The starting design is an antibody Fv that sits against helices and strands of a Bacillales protein containing a Phage-Barnase-EndoU-ColicinE5/D-RelE like nuclease 3 domain. All structures and binding effects here are computed, not measured, and may be mistaken.

Target: MQEKHSSSTTSVYIFDTKDPYGKRVFLEKSRFEEHILDHHPEMQGNEHAMKETVENPHLIIQSKQNPNRWLYVGKSDMATYPLLNIKTVVDHTSTEYGYVVTGLFQKKINAEKEGTVIYERTSKDSLR

Starting design: VH: QITLKESGPTLVKPTQTLTLTCTVSGFSLSDDIVHWIRQPPGKALEWLGVISVLGDKKYNAAFMSRLTITKDNSKNQVVLTMNNMDPVDTATYYCAREDEETFTLDYWGQGTLVTVSS VL: DIQMTQSPSSLSASVGDRVTITCKASQDIRPFLAWYQQKPGKAPKLLIYDAAVRQTGVPDRFSGSGYGTDFTFTISSLQPEDIATYFCQQVYKTSATFGQGTKLEIK

A model of the two together, with the target as the first chain:
Amino acid sequence: MQEKHSSSTTSVYIFDTKDPYGKRVFLEKSRFEEHILDHHPEMQGNEHAMKETVENPHLIIQSKQNPNRWLYVGKSDMATYPLLNIKTVVDHTSTEYGYVVTGLFQKKINAEKEGTVIYERTSKDSLR
Amino acid sequence: QITLKESGPTLVKPTQTLTLTCTVSGFSLSDDIVHWIRQPPGKALEWLGVISVLGDKKYNAAFMSRLTITKDNSKNQVVLTMNNMDPVDTATYYCAREDEETFTLDYWGQGTLVTVSS
Amino acid sequence: DIQMTQSPSSLSASVGDRVTITCKASQDIRPFLAWYQQKPGKAPKLLIYDAAVRQTGVPDRFSGSGYGTDFTFTISSLQPEDIATYFCQQVYKTSATFGQGTKLEIK
Repeated sequence: MQEKHSSSTTSVYIFDTKDPYGKRVFLEKSRFEEHILDHHPEMQGNEHAMKETVENPHLIIQSKQNPNRWLYVGKSDMATYPLLNIKTVVDHTSTEYGYVVTGLFQKKINAEKEGTVIYERTSKDSLR
Repeated sequence: QITLKESGPTLVKPTQTLTLTCTVSGFSLSDDIVHWIRQPPGKALEWLGVISVLGDKKYNAAFMSRLTITKDNSKNQVVLTMNNMDPVDTATYYCAREDEETFTLDYWGQGTLVTVSS
Repeated sequence: DIQMTQSPSSLSASVGDRVTITCKASQDIRPFLAWYQQKPGKAPKLLIYDAAVRQTGVPDRFSGSGYGTDFTFTISSLQPEDIATYFCQQVYKTSATFGQGTKLEIK
């Protein structure tokens, strides 16, 4: 898949893609390497799995704590821990795009505690 | 209800090893990161170290030769071990949870004062 | 390590005054800065995250601003219950570092 290039100076993207609503979502290389891996070293090597959870999530939850942030939740067979959920936190303060804030593995998702479900895949696979 | 509670000795002698246990409830150590922080009486907070959800550790360089942080997810415990205690290590020791969305320390234990004296 | 330089170290003000505290980071931390309130004998309490967003339940008189290296915390109208020490913290790296704190007293 060919990555879309931005005309922005200094920006290098791990991915620049679209979610199920067609919204642009990108992950900057500096964000991943300097911030995400520092907090969640387990995400090393899981960039593609994060991209998958943005493109084809099982759930999207609008965060109760910060309503401009959406939690993209799903499992990926290509992930290091395919039985765990990947939660990719995306900031949608801009109406034009979302940027990835962080990503992590999480065994159990309590959607009601996290916020409001705004997207659910029709799959019968339950999140655990 | 998210809680963290520090436990262990409140008095140690110089050169002894301090072991403190943080017991957590209301969240899983397989999902959230826990930090250790201390505060000498009347002084600033000092970050000691952190253990990630999968067990990776980072320590403050000033203390790293003396620190070990471990955890047991099944017991809901994060353990701080600090060797070769000195009177300057007298402080209140806190454990705190890092929030996954904001990276802030949103829940803190009440802290435990550890006094190091002969 | 990211150094956080907080000023002033102490501050005395009257009820109703506008209070301003600053933090400077030794490198670009984007908006990843938190502000905490700590009352004597208690653990710190989170007030502001992402430099400017109030935590749930925090009164409107508390606000923050900044991006990059320079950050400001403001109490718009000081109340008696705001006597505390205030700390900034960078949350860009897990090797969290704190400002030295600002003791706030009421005249």

Binder residues carry H: or L: for the heavy or light chain, target residues have no prefix, and numbering is sequential along each chain. CDR-L3 hydrogen-bonds to Glu34, His35, Asp38 and His39, often through its backbone. CDR-H3 reaches from these histidines to the strands, while CDR-H2 rests on Pro41, Glu42 and Tyr81.

The first step is H:Asp56→Ile/L:Asp50→Ser. The heavy-chain aspartate lies against Pro41, and the light-chain one forms a salt bridge with Arg69. The variant is predicted to bind far more weakly than the start. It has no reliable pose, so the loss of Arg69's charge partner is only a plausible cause.

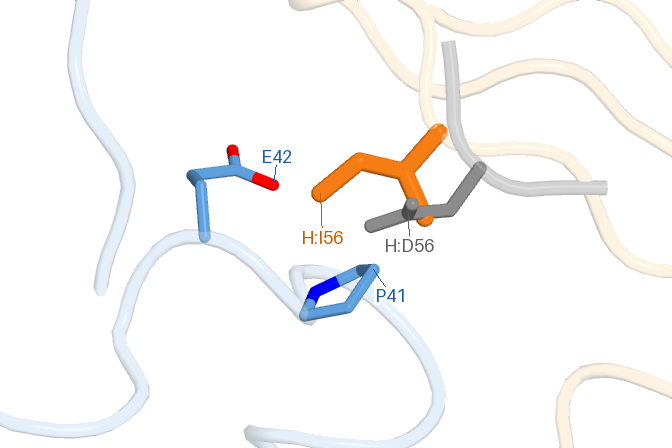
H:Asp56→Ile beside Pro41 and Glu42, with the old side chain gray, the new one orange and target residues blue. In every panel, a dashed line is a polar contact in that particular model; the text goes by what most predictions agree on, which may be fewer bonds.

H:Ile33→Asn/H:Lys58→Asp replaces an isoleucine that grazes His39 and His40 and a lysine paired with Asp38. This design is predicted to bind much more weakly. Its placement is uncertain, but an acid facing Asp38 would probably turn attraction into repulsion.

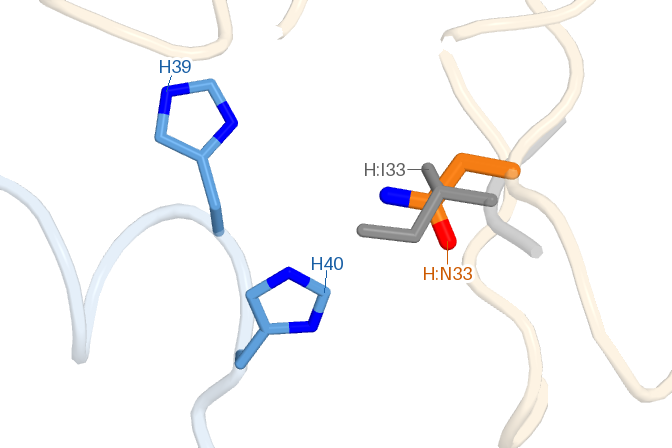
H:Ile33→Asn near His39 and His40.

In H:Ser52→Asp/H:Leu54→Phe, the original serine touches Pro41, and the leucine touches Glu42 and Tyr81. Predicted binding is far weaker, and no dependable pose emerges. An added acid near Glu42 may be unwelcome, though the edits cannot be judged separately.

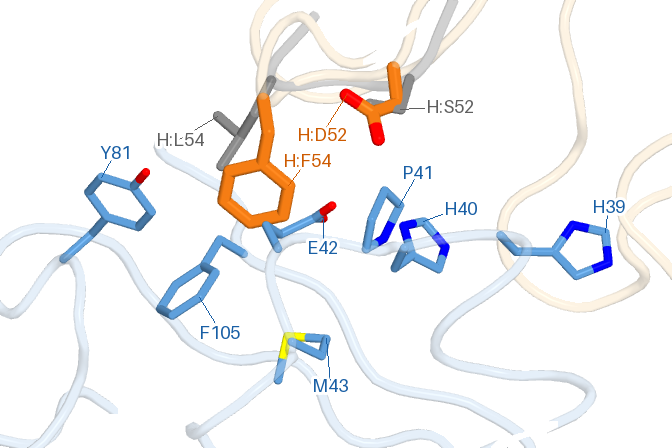
H:Ser52→Asp/H:Leu54→Phe laid onto the earlier pose, with Pro41, Glu42, Tyr81 and Phe105.

L:Gln55→Ser/L:Tyr92→Thr alters a marginal contact with Gln65 and a tyrosine that covers Glu34 and His35 and hydrogen-bonds to Glu34. The result is predicted to bind about as tightly as the start, which remains the running best. Threonine loses the ring's contacts but retains the backbone bonds to His35 and His39, suggesting that the backbone does much of the work here.

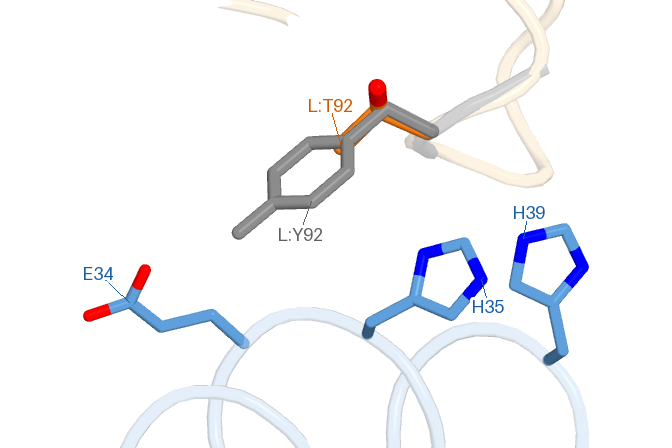
L:Tyr92→Thr with Glu34, His35 and His39.

Next, L:Asp50→Gln/L:Val91→Thr changes the partner of Arg69 and a valine whose backbone bonds to His39. The variant is predicted to bind far more weakly and cannot be placed with confidence. Both neutral replacements of L:Asp50 fare badly, which points to the salt bridge, although neither is tested alone.

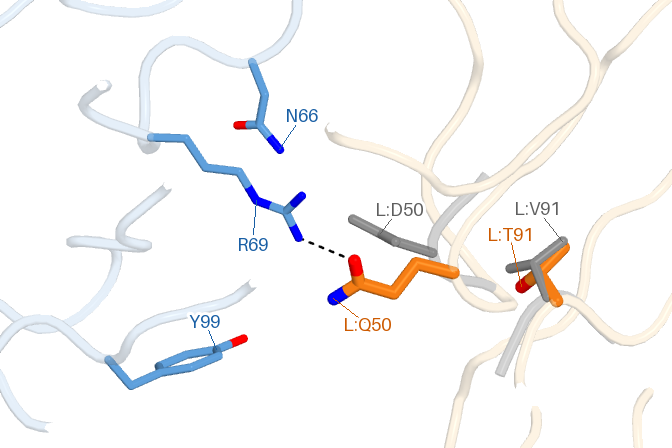
L:Asp50→Gln/L:Val91→Thr among Asn66, Arg69 and Tyr99.

H:Leu54→Gly/L:Ser95→Val removes the side chain lying on Glu42 and Tyr81 and enlarges one that skims Asp38. Predicted binding is essentially unchanged, so neither edit is kept. Glycine makes no lasting contact, and valine still only skims Asp38. Perhaps leucine contributes little, or gains elsewhere, such as L:Tyr49 against Asn66, compensate.

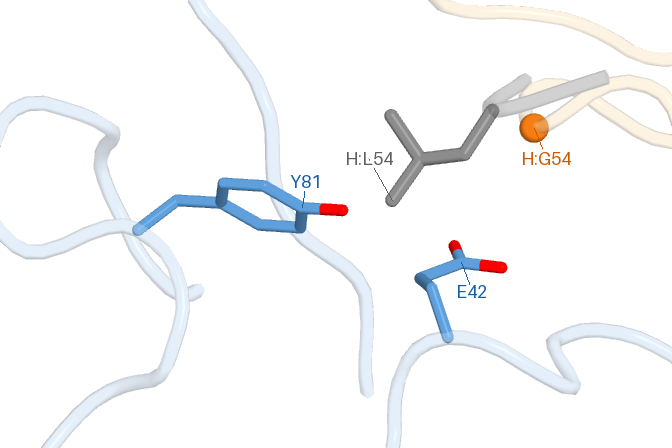
H:Leu54→Gly opposite Glu42 and Tyr81.

H:Thr102→Asn/L:Thr94→Ser replaces one threonine that scarcely reaches Gln65 and another that bonds to Asp38 and touches His39. This design is predicted to bind more tightly and becomes the running best. Serine preserves its predecessor's contacts, while H:Asn102 and H:Asp99 now hydrogen-bond to Gln65. The amide's longer reach may explain the gain, though the serine could contribute.

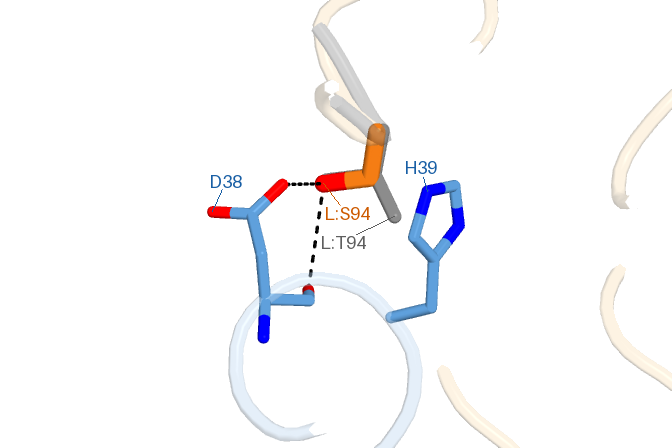
L:Thr94→Ser beside Asp38 and His39.

H:Phe103→Leu/L:Thr56→Ser exchanges a ring set against His35, His39 and Thr102, along with a threonine that has no stable contact. The variant is predicted to bind more weakly than the running best. Leucine touches His35, Val101 and Thr102 but misses His39, the pose shifts, and H:Asp31 leaves Gln106 and Lys107. Reaching both histidines may help seat the binder.

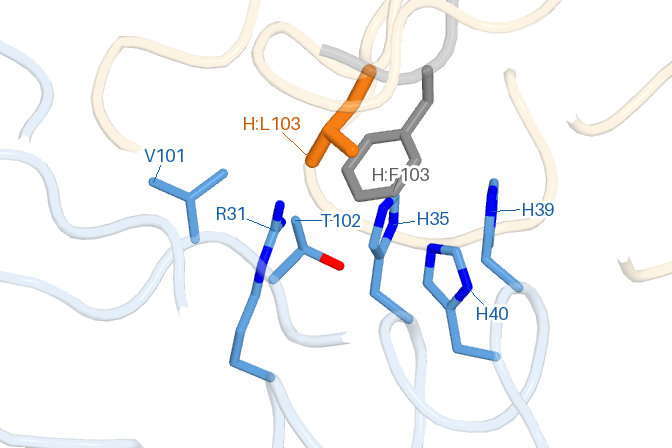
H:Phe103→Leu among His35, His39, Val101 and Thr102.

With H:Val53→Leu/L:Lys93→Arg, the outgoing valine brushes Glu42, and the lysine lies along Asp38 and bonds to the Glu34 backbone. Weaker binding is predicted, even though leucine reaches Leu104 and arginine forms a salt bridge with Asp38. The cost may lie elsewhere: H:Asp31 and H:Asn102 lose their hydrogen bonds, and H:Asp56 nears the like-charged Glu42.

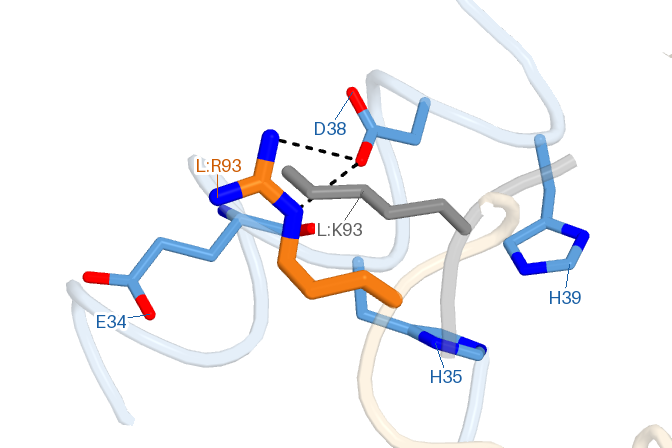
L:Lys93→Arg with Glu34, His35, Asp38 and His39.

L:Phe32→Glu/L:Tyr92→Phe replaces a ring resting on Arg31 and His35 and strips the hydroxyl from the tyrosine bonded to Glu34. The result is predicted to bind more tightly, and both edits carry forward. Glutamate forms a salt bridge with Arg31 while still touching His35, and L:Phe92 lies on Glu34 and His35. Charge pairing is a likely benefit, although this step does not isolate it.

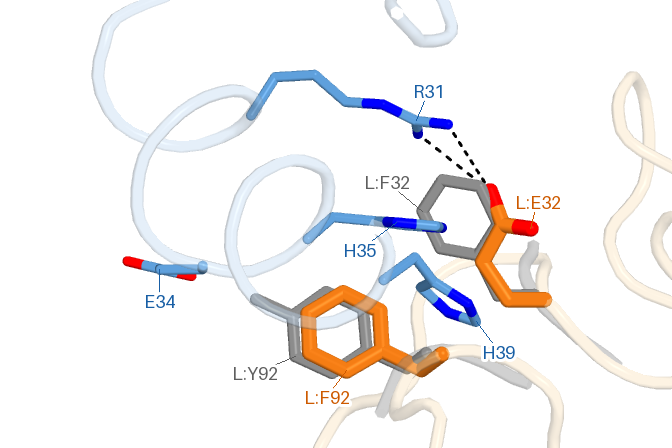
L:Phe32→Glu/L:Tyr92→Phe facing Arg31, Glu34, His35 and His39.

H:Leu54→Phe/H:Phe103→Gln revisits the leucine on Glu42 and Tyr81 and the ring on His35, His39, Val101 and Thr102. This variant is predicted to bind far more tightly and takes over as the running best. H:Phe54 extends its packing to Phe105, while H:Gln103 stays against both histidines and hydrogen-bonds to His35. A ring plausibly suits the aromatic patch, and an amide the polar histidines. Either may drive the gain, and the earlier loss involving H:Phe54 now looks more attributable to H:Ser52→Asp.

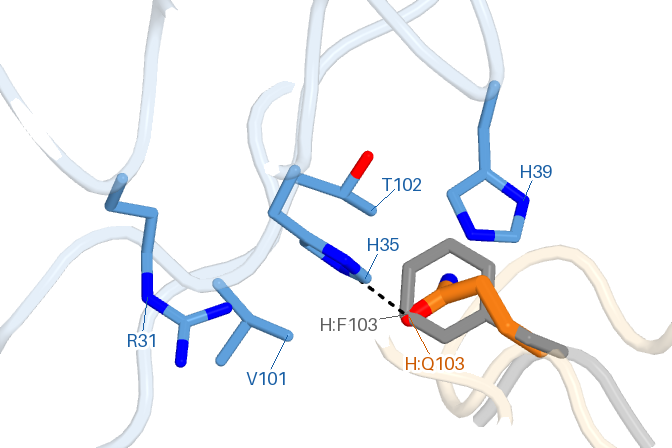
H:Phe103→Gln with His35, His39, Val101 and Thr102.

L:Phe92→Leu/L:Ser94→His changes the ring over Glu34 and His35 and the serine bonded to Asp38 and His39. The design is predicted to bind more weakly. Both positions lose their backbone bonds to His39, and histidine holds Asp38 only through its own backbone. Since position 92 earlier tolerates threonine, bulk at 94 is the likelier problem.

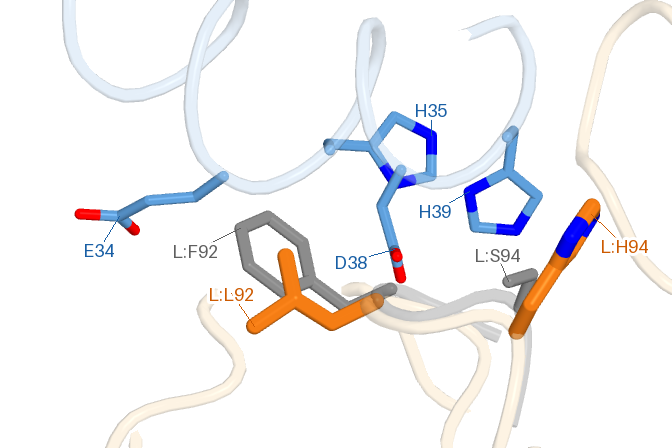
L:Phe92→Leu/L:Ser94→His along Glu34, His35, Asp38 and His39.

In H:Phe54→Tyr/H:Asp56→Phe, the old ring meets Glu42, Tyr81 and Phe105, and the aspartate meets Pro41. Binding is predicted to be much weaker. Tyrosine loses Phe105, while H:Phe56 still touches Pro41. These modest changes hardly explain so large a drop, although both hydrophobic replacements of H:Asp56 accompany large losses.

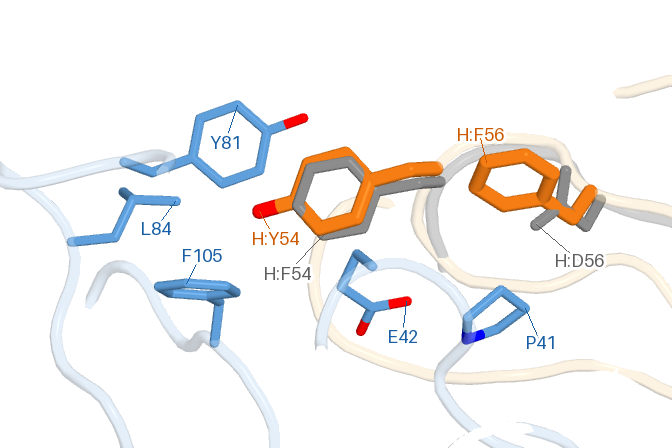
H:Phe54→Tyr/H:Asp56→Phe near Pro41, Glu42, Tyr81 and Phe105.

H:Ile33→Ser/H:Asp99→Thr shortens the isoleucine bordering His39 and His40 and replaces an aspartate bonded to Gln65. This variant is predicted to bind more weakly. Serine has no persistent contact, threonine merely grazes Gln65, and H:Glu98 releases His39. The lost CDR-H3 hydrogen bonds are a reasonable explanation.

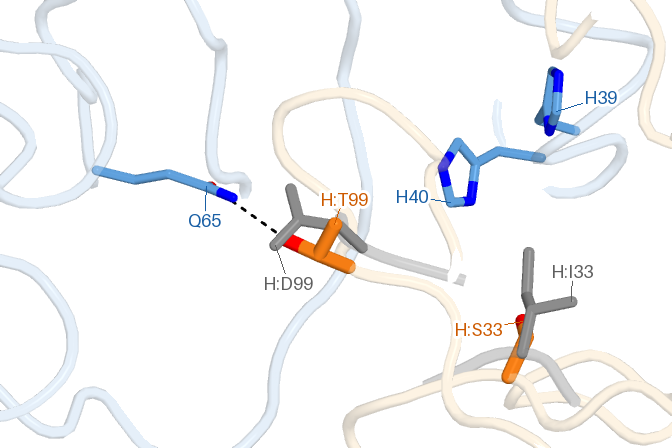
H:Ile33→Ser/H:Asp99→Thr with His39, His40 and Gln65.

H:Asp31→Phe/L:Glu32→Ser exchanges an aspartate touching Gln106 and the glutamate paired with Arg31. The design is predicted to bind far more weakly. Phenylalanine lies against Gln106 and Lys107, but serine hardly reaches Arg31 and leaves His35. The added packing apparently cannot make up for the salt bridge.

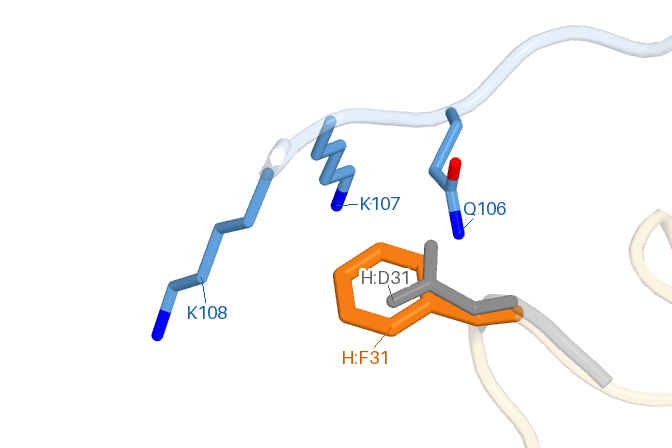
H:Asp31→Phe beside Gln106, Lys107 and Lys108.

H:Phe54→Trp/L:Arg30→Asp enlarges the ring on Glu42, Tyr81 and Phe105 and reverses the charge of an arginine that bonds to Ser30 and pairs with Glu34, close to Arg31. The result is predicted to bind much more weakly. Tryptophan adds contact with Leu84 and a hydrogen bond to Glu42, and aspartate pairs with Arg31. However, the arginine's bonds vanish, as do those from L:Lys93 to Asp38 and from L:Ser94 to His39. A loosened light chain may outweigh the new contacts.

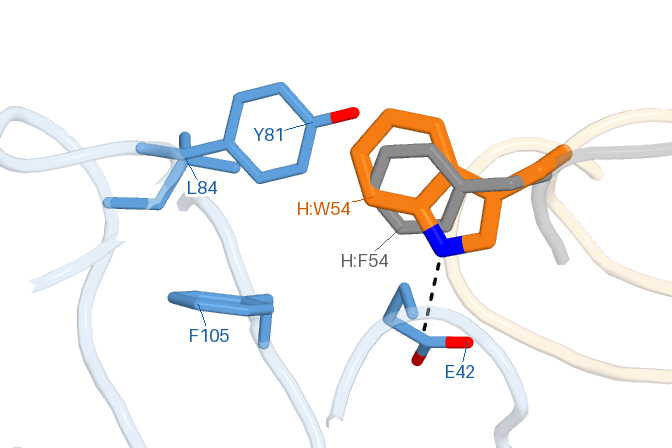
H:Phe54→Trp among Glu42, Tyr81, Leu84 and Phe105.

The best design overall combines H:Leu54→Phe/H:Thr102→Asn/H:Phe103→Gln with L:Phe32→Glu/L:Tyr92→Phe/L:Thr94→Ser. It is predicted to bind far more tightly than the start, with a confidently modelled interface.

Final design: VH: QITLKESGPTLVKPTQTLTLTCTVSGFSLSDDIVHWIRQPPGKALEWLGVISVFGDKKYNAAFMSRLTITKDNSKNQVVLTMNNMDPVDTATYYCAREDEENQTLDYWGQGTLVTVSS VL: DIQMTQSPSSLSASVGDRVTITCKASQDIRPELAWYQQKPGKAPKLLIYDAAVRQTGVPDRFSGSGYGTDFTFTISSLQPEDIATYFCQQVFKSSATFGQGTKLEIK

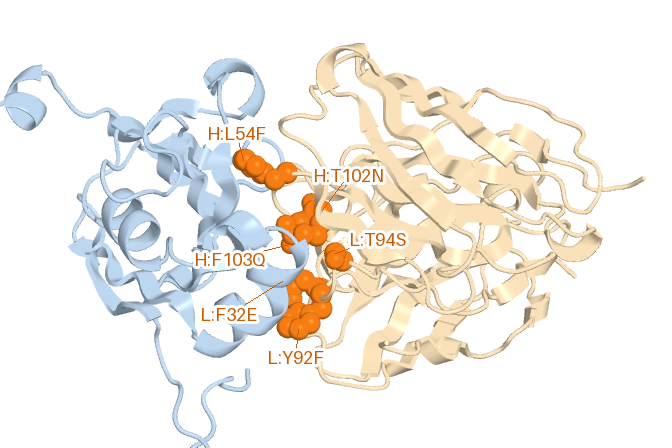
The final complex, with the target pale blue, the binder pale orange and side chains that differ from the start as orange spheres.

The predictions favor a binder that holds the stretch from Glu34 to His39 with the CDR-L3 backbone, supported by phenylalanine at L:92, a small hydroxyl side chain at L:94 and glutamine against the histidines at H:103. Around this core they favor complementary charges: acids at L:32 and L:50 for Arg31 and Arg69, and bases at L:30 and H:58 for Glu34 and Asp38. Phenylalanine at H:54 suits Tyr81 and Phe105, while aspartate at H:99 and asparagine at H:102 supply hydrogen bonds to Gln65.

The predictions disfavor neutralizing or reversing those complementary charges, bulk at L:94, an acid at H:52 and hydrophobic residues at H:56. Because every edit comes paired with another, each preference is an inference, and a new contact seems worth little when it comes at the cost of established ones.